# Designing a nanobody against antibiotic biosynthesis monooxygenase

The target is antibiotic biosynthesis monooxygenase from Actinomycetes.

Target sequence: MPTVVATIWPKAEHRQAVVDVFRAVVPKVHEEDGCELYALHEADDRLVLVEQWTSGDALQAHLDGPTIVELNAGLNGRTERQADVVIMSPVPLGDPGKGVVVG

Starting nanobody, numbered sequentially: QVKLEESGGGSVQTGGSLRLTCAASGRTFDRIANGWFRQAPGKEREFVSGIDWKGNNQGYADSVKGRFTISRDNAKNTVDLQMNSLKPEDTAIYYCAALEWDIDDGKLKPELYWGQGTQVTVSS

Co-folded model of the target and the binder:
Amino acid sequence: MPTVVATIWPKAEHRQAVVDVFRAVVPKVHEEDGCELYALHEADDRLVLVEQWTSGDALQAHLDGPTIVELNAGLNGRTERQADVVIMSPVPLGDPGKGVVVG
Amino acid sequence: QVKLEESGGGSVQTGGSLRLTCAASGRTFDRIANGWFRQAPGKEREFVSGIDWKGNNQGYADSVKGRFTISRDNAKNTVDLQMNSLKPEDTAIYYCAALEWDIDDGKLKPELYWGQGTQVTVSS
């Protein structure tokens, strides 16, 4: 069950426009098969998505899918740098309710 | 590098149909999502439709659902947009886009490619 952290650095003048792109795209991602979590977070001068997918195949279908094209085109020219996408495996430790990301 | 070339644009009356084709060259489109966008004068580029590399999943902007159909032919490296029941508000330059994923230090980096655009004009 892969966990993904994606970081986006919006230009200050485009921050709301970037959030608006996510407002359009996030509901569509939530309808994709295998999406267990797709949650946008805001920190300082960046946005962070925390994601969970049921399988590597589900994640790959998302990365190859139409919502990702819509998202990245909407971000084009509006970010300080290219987005980073890190695919991770959980390291389950301690209490299962606190030691893994759950959706 | 991926190069994209749009064709099939032109002028048509309201209610008419056009078929746009995006031809890709330079690199085989394996695991590259494709999409269509449009830009009317004085407006920002907007999403029209997208399709995954297998052609199994399609997405559409609400304004074109039921009228436009996206498809792909991987043997020809093409992505098509069939546009039916055209309206004057569909008038725009239509752009093909492709998204490629690159790997750098264990991270996925998206790379977006655009075609030159093809004009679609829908008259009353």

All structures and binding outcomes here are computed predictions, not measurements.

## Contacts made by CDR1 and CDR3

The first mutant is p.Arg31Tyr + p.Pro110Asp + p.Leu112Gln. In the binder's CDR1, Arg31 rests on target Gln60 and forms a salt bridge with Asp64. In CDR3, Pro110 meets target Asn72 and Gln82, and Leu112 meets Ala73 and Asn76. These substitutions are predicted to strongly disfavor binding. No reliable complex emerges, so none can be blamed individually, and the starting design remains the running best.

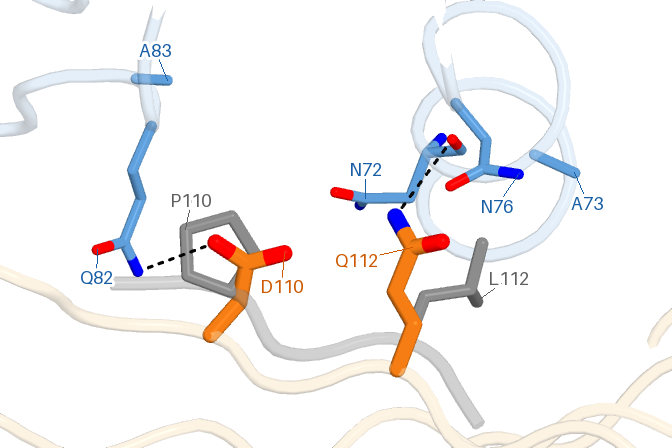
Binder substitutions p.Pro110Asp and p.Leu112Gln near target Asn72, Ala73, Asn76 and Gln82, with old side chains gray, new ones orange and target residues blue. In every panel, a dashed line is a polar contact in that particular model; the text goes by what most predictions agree on, which may be fewer bonds.

In p.Lys107Ile, the CDR3 lysine being replaced pairs with target Asp84 and lies against Val86. The predicted interaction benefits, and this mutant becomes the running best. Isoleucine packs against both residues, suggesting that nonpolar contact here is worth more than an exposed salt bridge, even though binder Lys109 now sits near the like charge of target Arg81.

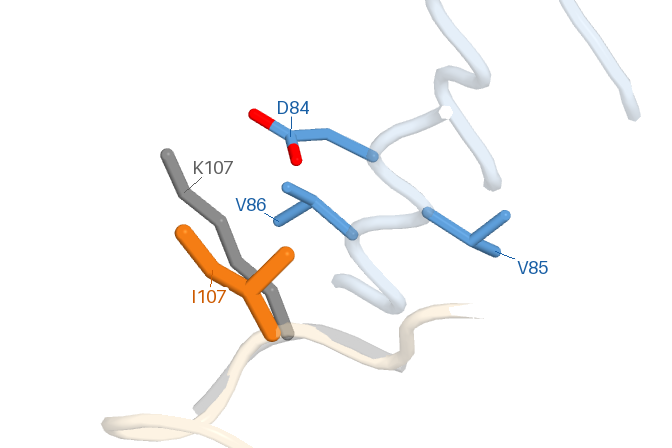
Binder p.Lys107Ile beside target Asp84, Val85 and Val86.

The substitution p.Arg31Asn removes the binder's salt bridge from position 31 to target Asp64. Modeling suggests that the binder retains its affinity, and the running best stands. Asparagine only grazes Asp64, while binder Lys109 is no longer close to target Arg81. The bridge appears dispensable.

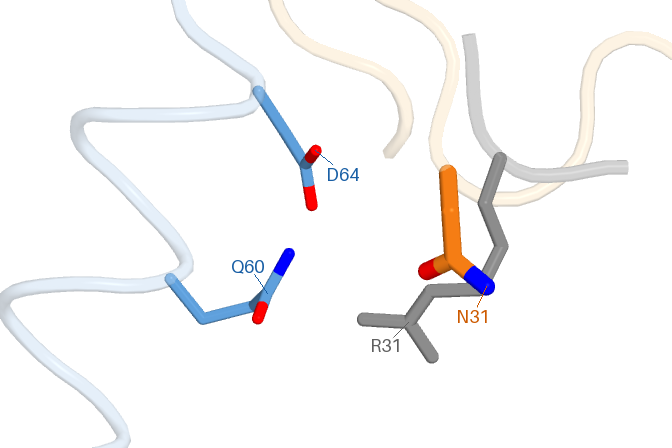
Binder p.Arg31Asn with target Gln60 and Asp64.

Next comes p.Gly35Ala + p.Leu99Ile + p.Ile107Gln. Binder Gly35 in CDR1 brushes target Val69, Leu99 in CDR3 packs against Ile68 and Asn72, and Ile107 covers Asp84 and Val86. The combination is predicted to disfavor binding heavily and is dropped. Without a dependable model of the complex, crowding at the helix cannot be distinguished from lost packing at the strand.

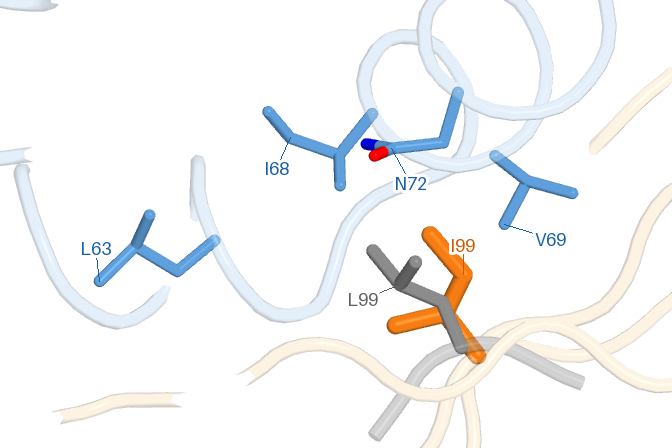
Binder p.Leu99Ile among target Leu63, Ile68, Val69 and Asn72.

## CDR2 and target residues 64 to 66

The mutant p.Gly50Tyr places an aromatic ring where the binder's glycine makes only glancing contact with target Pro66. The modeled interaction suffers, so glycine stays. Tyrosine does pack against Pro66, but accommodating its bulk may cost more than that contact returns.

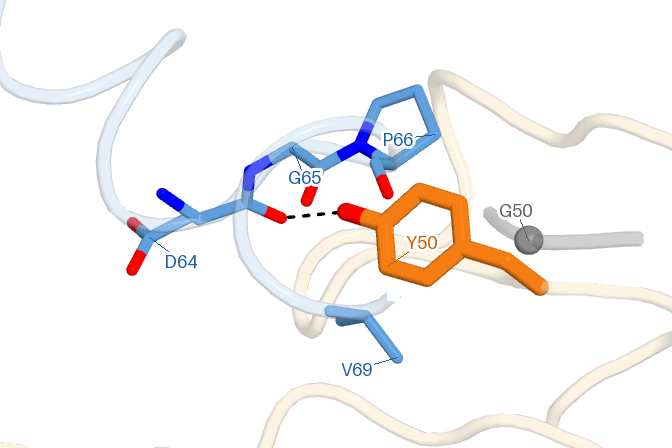
Binder p.Gly50Tyr near target Asp64, Gly65, Pro66 and Val69.

With p.Asp52Tyr, the binder exchanges an aspartate that skims target Asp64, Gly65 and Pro66. The binder is predicted to lose affinity, and the substitution is discarded. The ring settles against target Ala61 and Asp64, and may be too large for CDR2 to sit comfortably there.

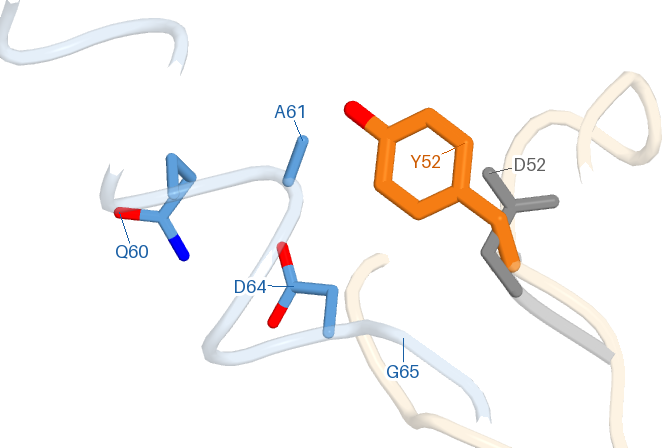
Binder p.Asp52Tyr near target Gln60, Ala61, Asp64 and Gly65.

The substitution p.Asp52Asn replaces the same lightly touching aspartate with its amide. It favors binding in the prediction and joins the running best. Asparagine keeps the same faint contacts, although binder Trp53 loses a hydrogen bond to target Asp64. The likely gain is the removal of a negative charge beside Asp64 without the bulk of tyrosine.

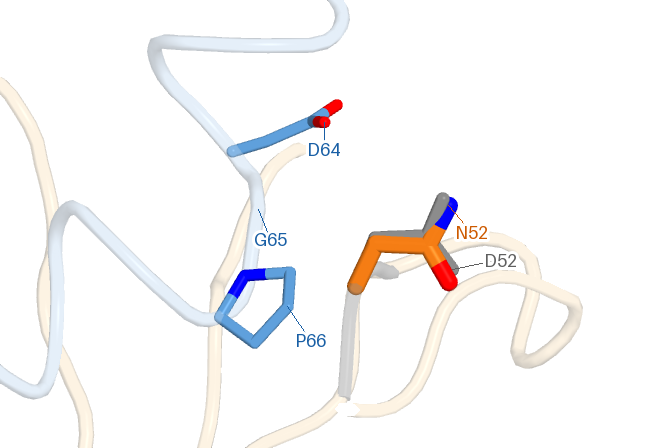
Binder p.Asp52Asn beside target Asp64, Gly65 and Pro66.

## The target's helical face and neighboring strand

In p.Leu112His, the outgoing binder leucine lies across target Ala73 and Asn76. The predicted interaction suffers, and leucine is kept. Histidine contacts Asn72 instead, which suggests that a flat, polar ring fits the original patch less well.

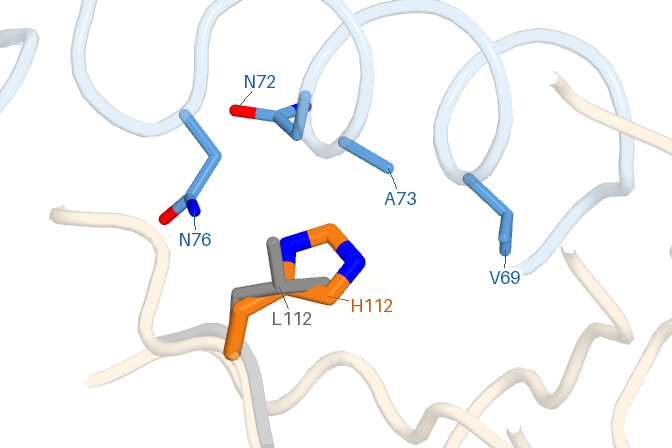
Binder p.Leu112His with target Val69, Asn72, Ala73 and Asn76.

The mutant p.Leu108Gln alters a CDR3 residue that packs against target Val85 and Ile87 and shares a backbone hydrogen bond with Val85. Modeling indicates a loss of affinity, leaving the running best unchanged. Glutamine preserves all these contacts, so the penalty probably comes from placing a polar amide against hydrocarbon side chains.

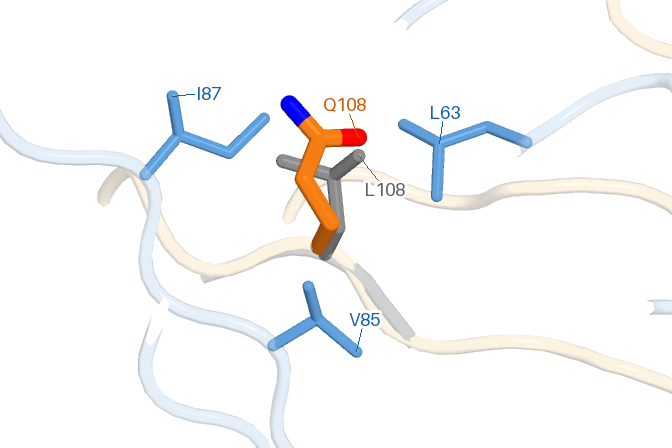
Binder p.Leu108Gln against target Leu63, Val85 and Ile87.

In p.Ala33Val + p.Leu108Val + p.Glu111Asn, binder Ala33 in CDR1 starts against target Asp64, Leu108 against Val85 and Ile87, and Glu111 hydrogen-bonded to Gln82. Together the substitutions are predicted to strongly disfavor binding, and they are set aside. Val33 adds contact with target Val69 and Val108 keeps the strand contacts, but Asn111 finds no stable partner. Binder Trp101 also loses its packing on target Val85, and Ile107 on Asp84 and Val86. CDR3 seems to loosen, though this mutant cannot show which substitution is responsible.

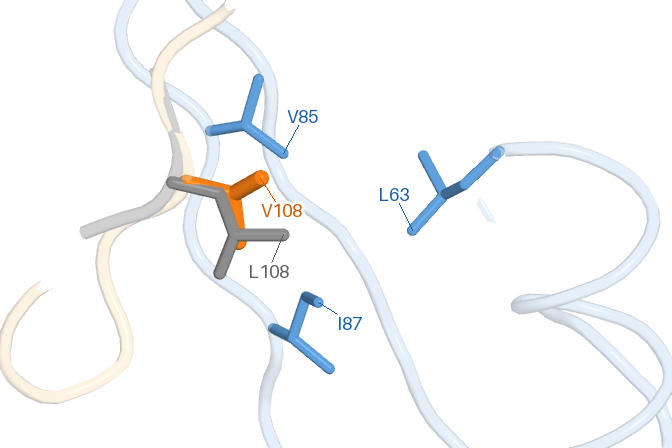
Binder p.Leu108Val beside target Leu63, Val85 and Ile87.

The substitution p.Ala33His enlarges the small binder side chain that touches target Asp64. The computed interaction suffers, so the running best holds. Histidine adds a hydrogen bond to Asp64, and binder Asn52 and Trp114 gain packing, while Arg31 leaves target Gln60. The contacts do not readily explain the loss, although the ring may be too bulky or polar here.

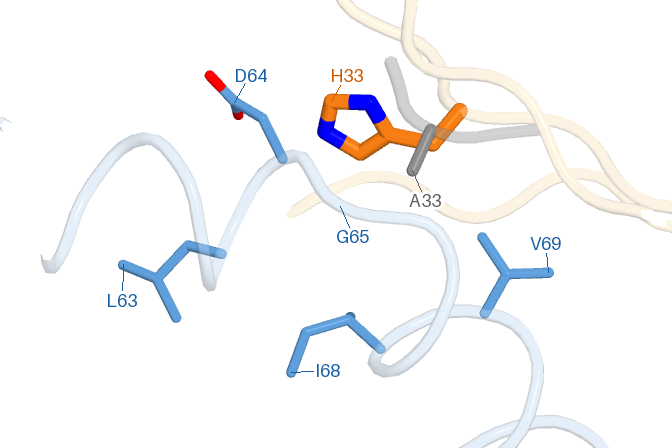
Binder p.Ala33His near target Leu63, Asp64, Ile68 and Val69.

The mutant p.Asn34Phe + p.Leu99Trp + p.Glu111Asp changes binder Asn34, which grazes target Val69, Leu99, which rests on Ile68 and Asn72, and Glu111, which hydrogen-bonds to Gln82. Modeling suggests a severe loss of affinity, and the set is rejected. No trustworthy arrangement is found. The large rings might crowd the helix, or the shorter acid might miss Gln82.

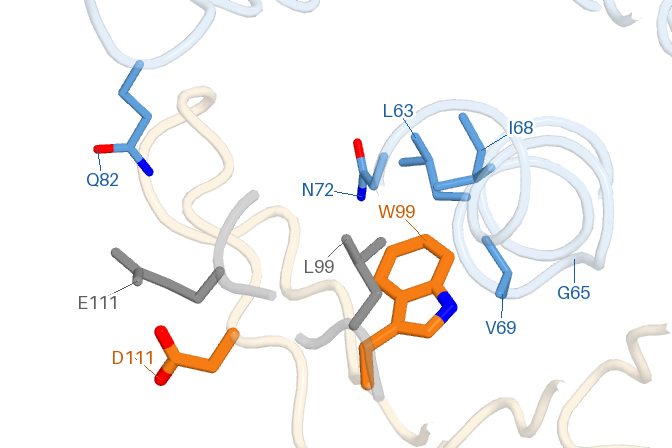
Binder p.Leu99Trp and p.Glu111Asp with target Ile68, Val69, Asn72 and Gln82.

Made alone, p.Leu112Gln replaces the binder leucine spanning target Ala73 and Asn76. It is predicted to disfavor binding and is not retained. Glutamine touches Asn72 and Ala73 but, like histidine, gives up Asn76. Both results point to a preference for a nonpolar side chain.

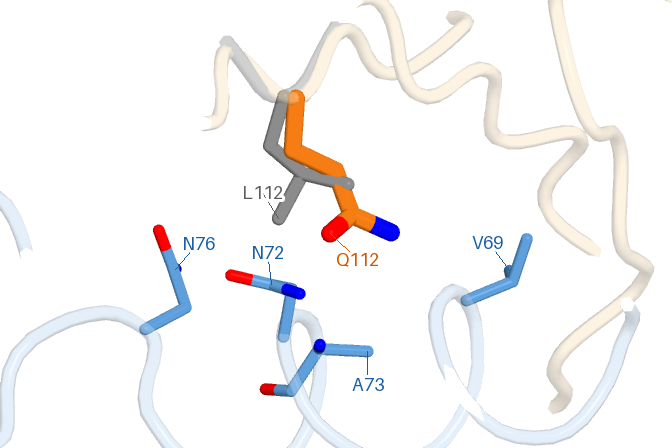
Binder p.Leu112Gln with target Val69, Asn72, Ala73 and Asn76.

## The loops around target Leu63 and Asp64

The substitution p.Asn57Gln lengthens a CDR2 side chain that packs against target Pro66. The predicted interaction is essentially unaffected, and asparagine remains. Glutamine only brushes target Ala61 and Pro66, while binder Ala33 gains contact with Gly65. These small shifts may cancel.

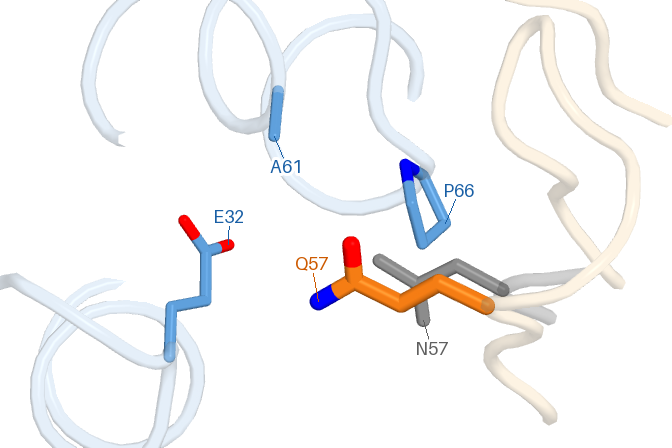
Binder p.Asn57Gln with target Glu32, Ala61 and Pro66.

The mutant p.Leu108Val + p.Lys109Thr + p.Pro110Phe rewrites a stretch of CDR3. In the running best, Leu108 lies on target Val85 and Ile87, Lys109 touches Gln82 and pairs with Asp84, and Pro110 meets Asn72 and Ala83 while its backbone hydrogen-bonds to Gln82. The binder gains affinity in the model, and all three substitutions are carried forward. Val108 keeps the strand contacts and adds target Leu63, Phe110 packs against Leu63, Ile68 and Asn72, and Thr109 scarcely reaches Gln82. Binder Trp101 trades target Ile68 and Val85 for Gln60. Fuller nonpolar packing around Leu63 plausibly outweighs the lost polar bonds, but the credit belongs to the set.

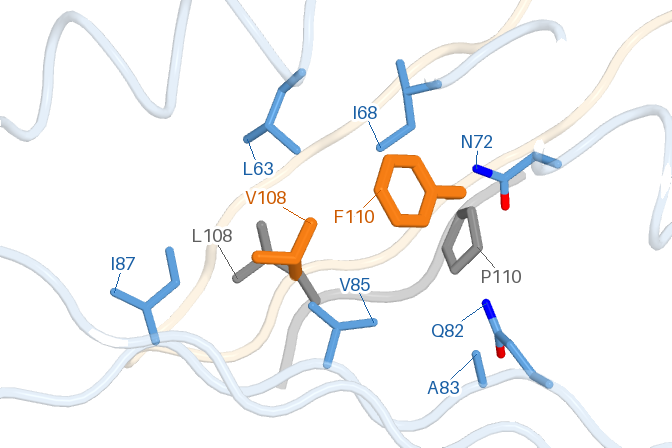
Binder p.Leu108Val and p.Pro110Phe among target Leu63, Ile68, Asn72, Val85 and Ile87.

In p.Asn34Asp + p.Gly106Ser + p.Ile107Val, binder Asn34 initially skims target Val69, Gly106 shares a backbone hydrogen bond with Ile87, and Ile107 packs against Val86. The predicted influence on binding is neutral, and the running best stays. Asp34 still skims Val69 and Ser106 keeps the backbone bond, but Val107 only grazes Val85. New packing by binder Ala33 on target Val69 and Phe37 on Glu70 may compensate.

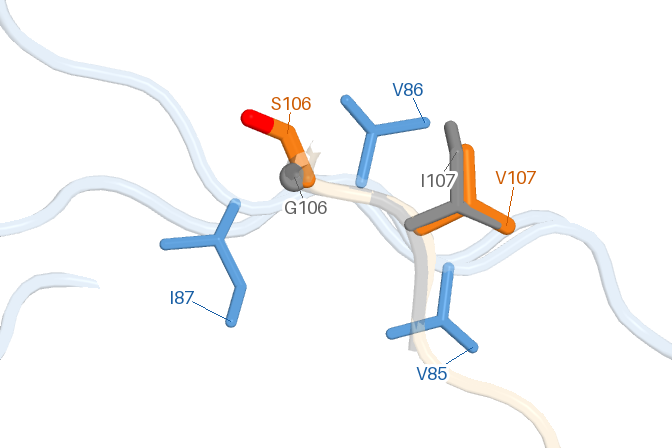
Binder p.Gly106Ser and p.Ile107Val along target Val85, Val86 and Ile87.

Made alone, p.Ala33Val adds branching to the binder alanine resting on target Asp64. The modeled interaction benefits, giving a new running best. Valine reaches Ile68 and Val69 as well as Asp64, whose hydrogen bond with binder Trp101 gives way to one with the Trp53 backbone. A compact nonpolar group seems to fill space that histidine suits poorly. The earlier predicted loss with Val33 therefore probably reflects the accompanying substitutions or the different CDR3.

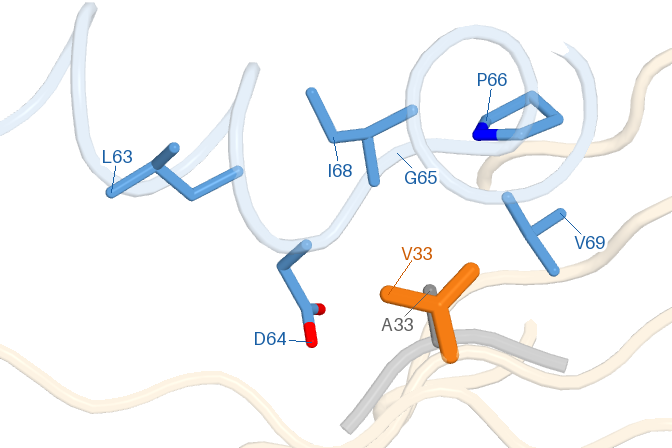
Binder p.Ala33Val against target Asp64, Ile68 and Val69.

The mutant p.Asn52Tyr + p.Gly106Val + p.Val108Met changes binder Asn52, which lies against target Asp64, Gly106, whose backbone bonds to Ile87, and Val108, which packs against Leu63, Val85 and Ile87. Modeling suggests that the binder loses much of its affinity, so none is adopted. No credible complex is obtained. Tyr52 is a suspect given its earlier result, but the added bulk along the strand may also contribute.

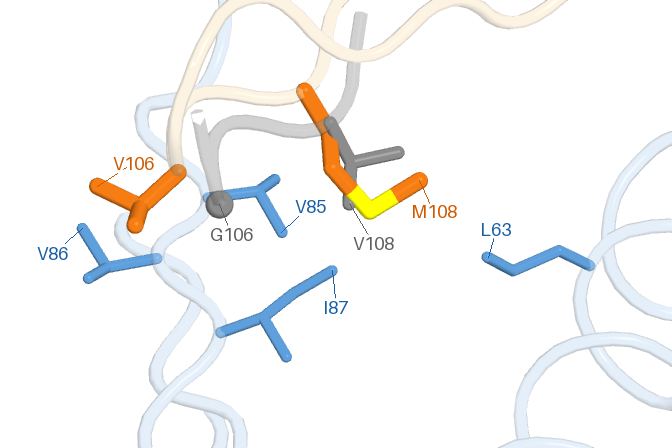
Binder p.Gly106Val and p.Val108Met near target Leu63, Val85, Val86 and Ile87.

## What the target wants from a binder

The overall best design carries p.Ala33Val + p.Asp52Asn + p.Lys107Ile + p.Leu108Val + p.Lys109Thr + p.Pro110Phe. It is predicted to bind far better than the starting nanobody, with a confidently modeled interface.

Final sequence: QVKLEESGGGSVQTGGSLRLTCAASGRTFDRIVNGWFRQAPGKEREFVSGINWKGNNQGYADSVKGRFTISRDNAKNTVDLQMNSLKPEDTAIYYCAALEWDIDDGIVTFELYWGQGTQVTVSS

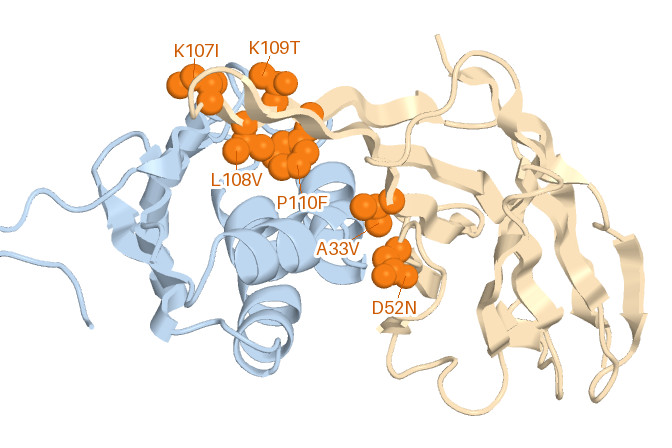
The final complex, with the target pale blue, the binder pale orange and side chains that differ from the start as orange spheres.

The predictions favor nonpolar coverage of target Leu63, Ile68 and Val69, supplied by binder Val33, Leu99, Trp101 and Phe110. Along the target strand, they favor backbone pairing from binder positions 106 and 108, with aliphatic side chains at 103, 107 and 108 against Val85, Val86 and Ile87. Binder Leu112 suits target Ala73 and Asn76, and a small neutral residue at 52 suits Asp64. The framework adds packing from Phe37, Phe47 and Trp114 and a salt bridge from Glu44 to target Arg78, although these positions remain untested.

The salt bridges from binder positions 31, 107 and 109 appear expendable. The predictions argue against tyrosine at 50 or 52, an acid at 52, histidine at 33, and polar replacements at 108 or 112. On this surface they generally favor nonpolar side chains sized to the available space over added bulk or extra polar bonds.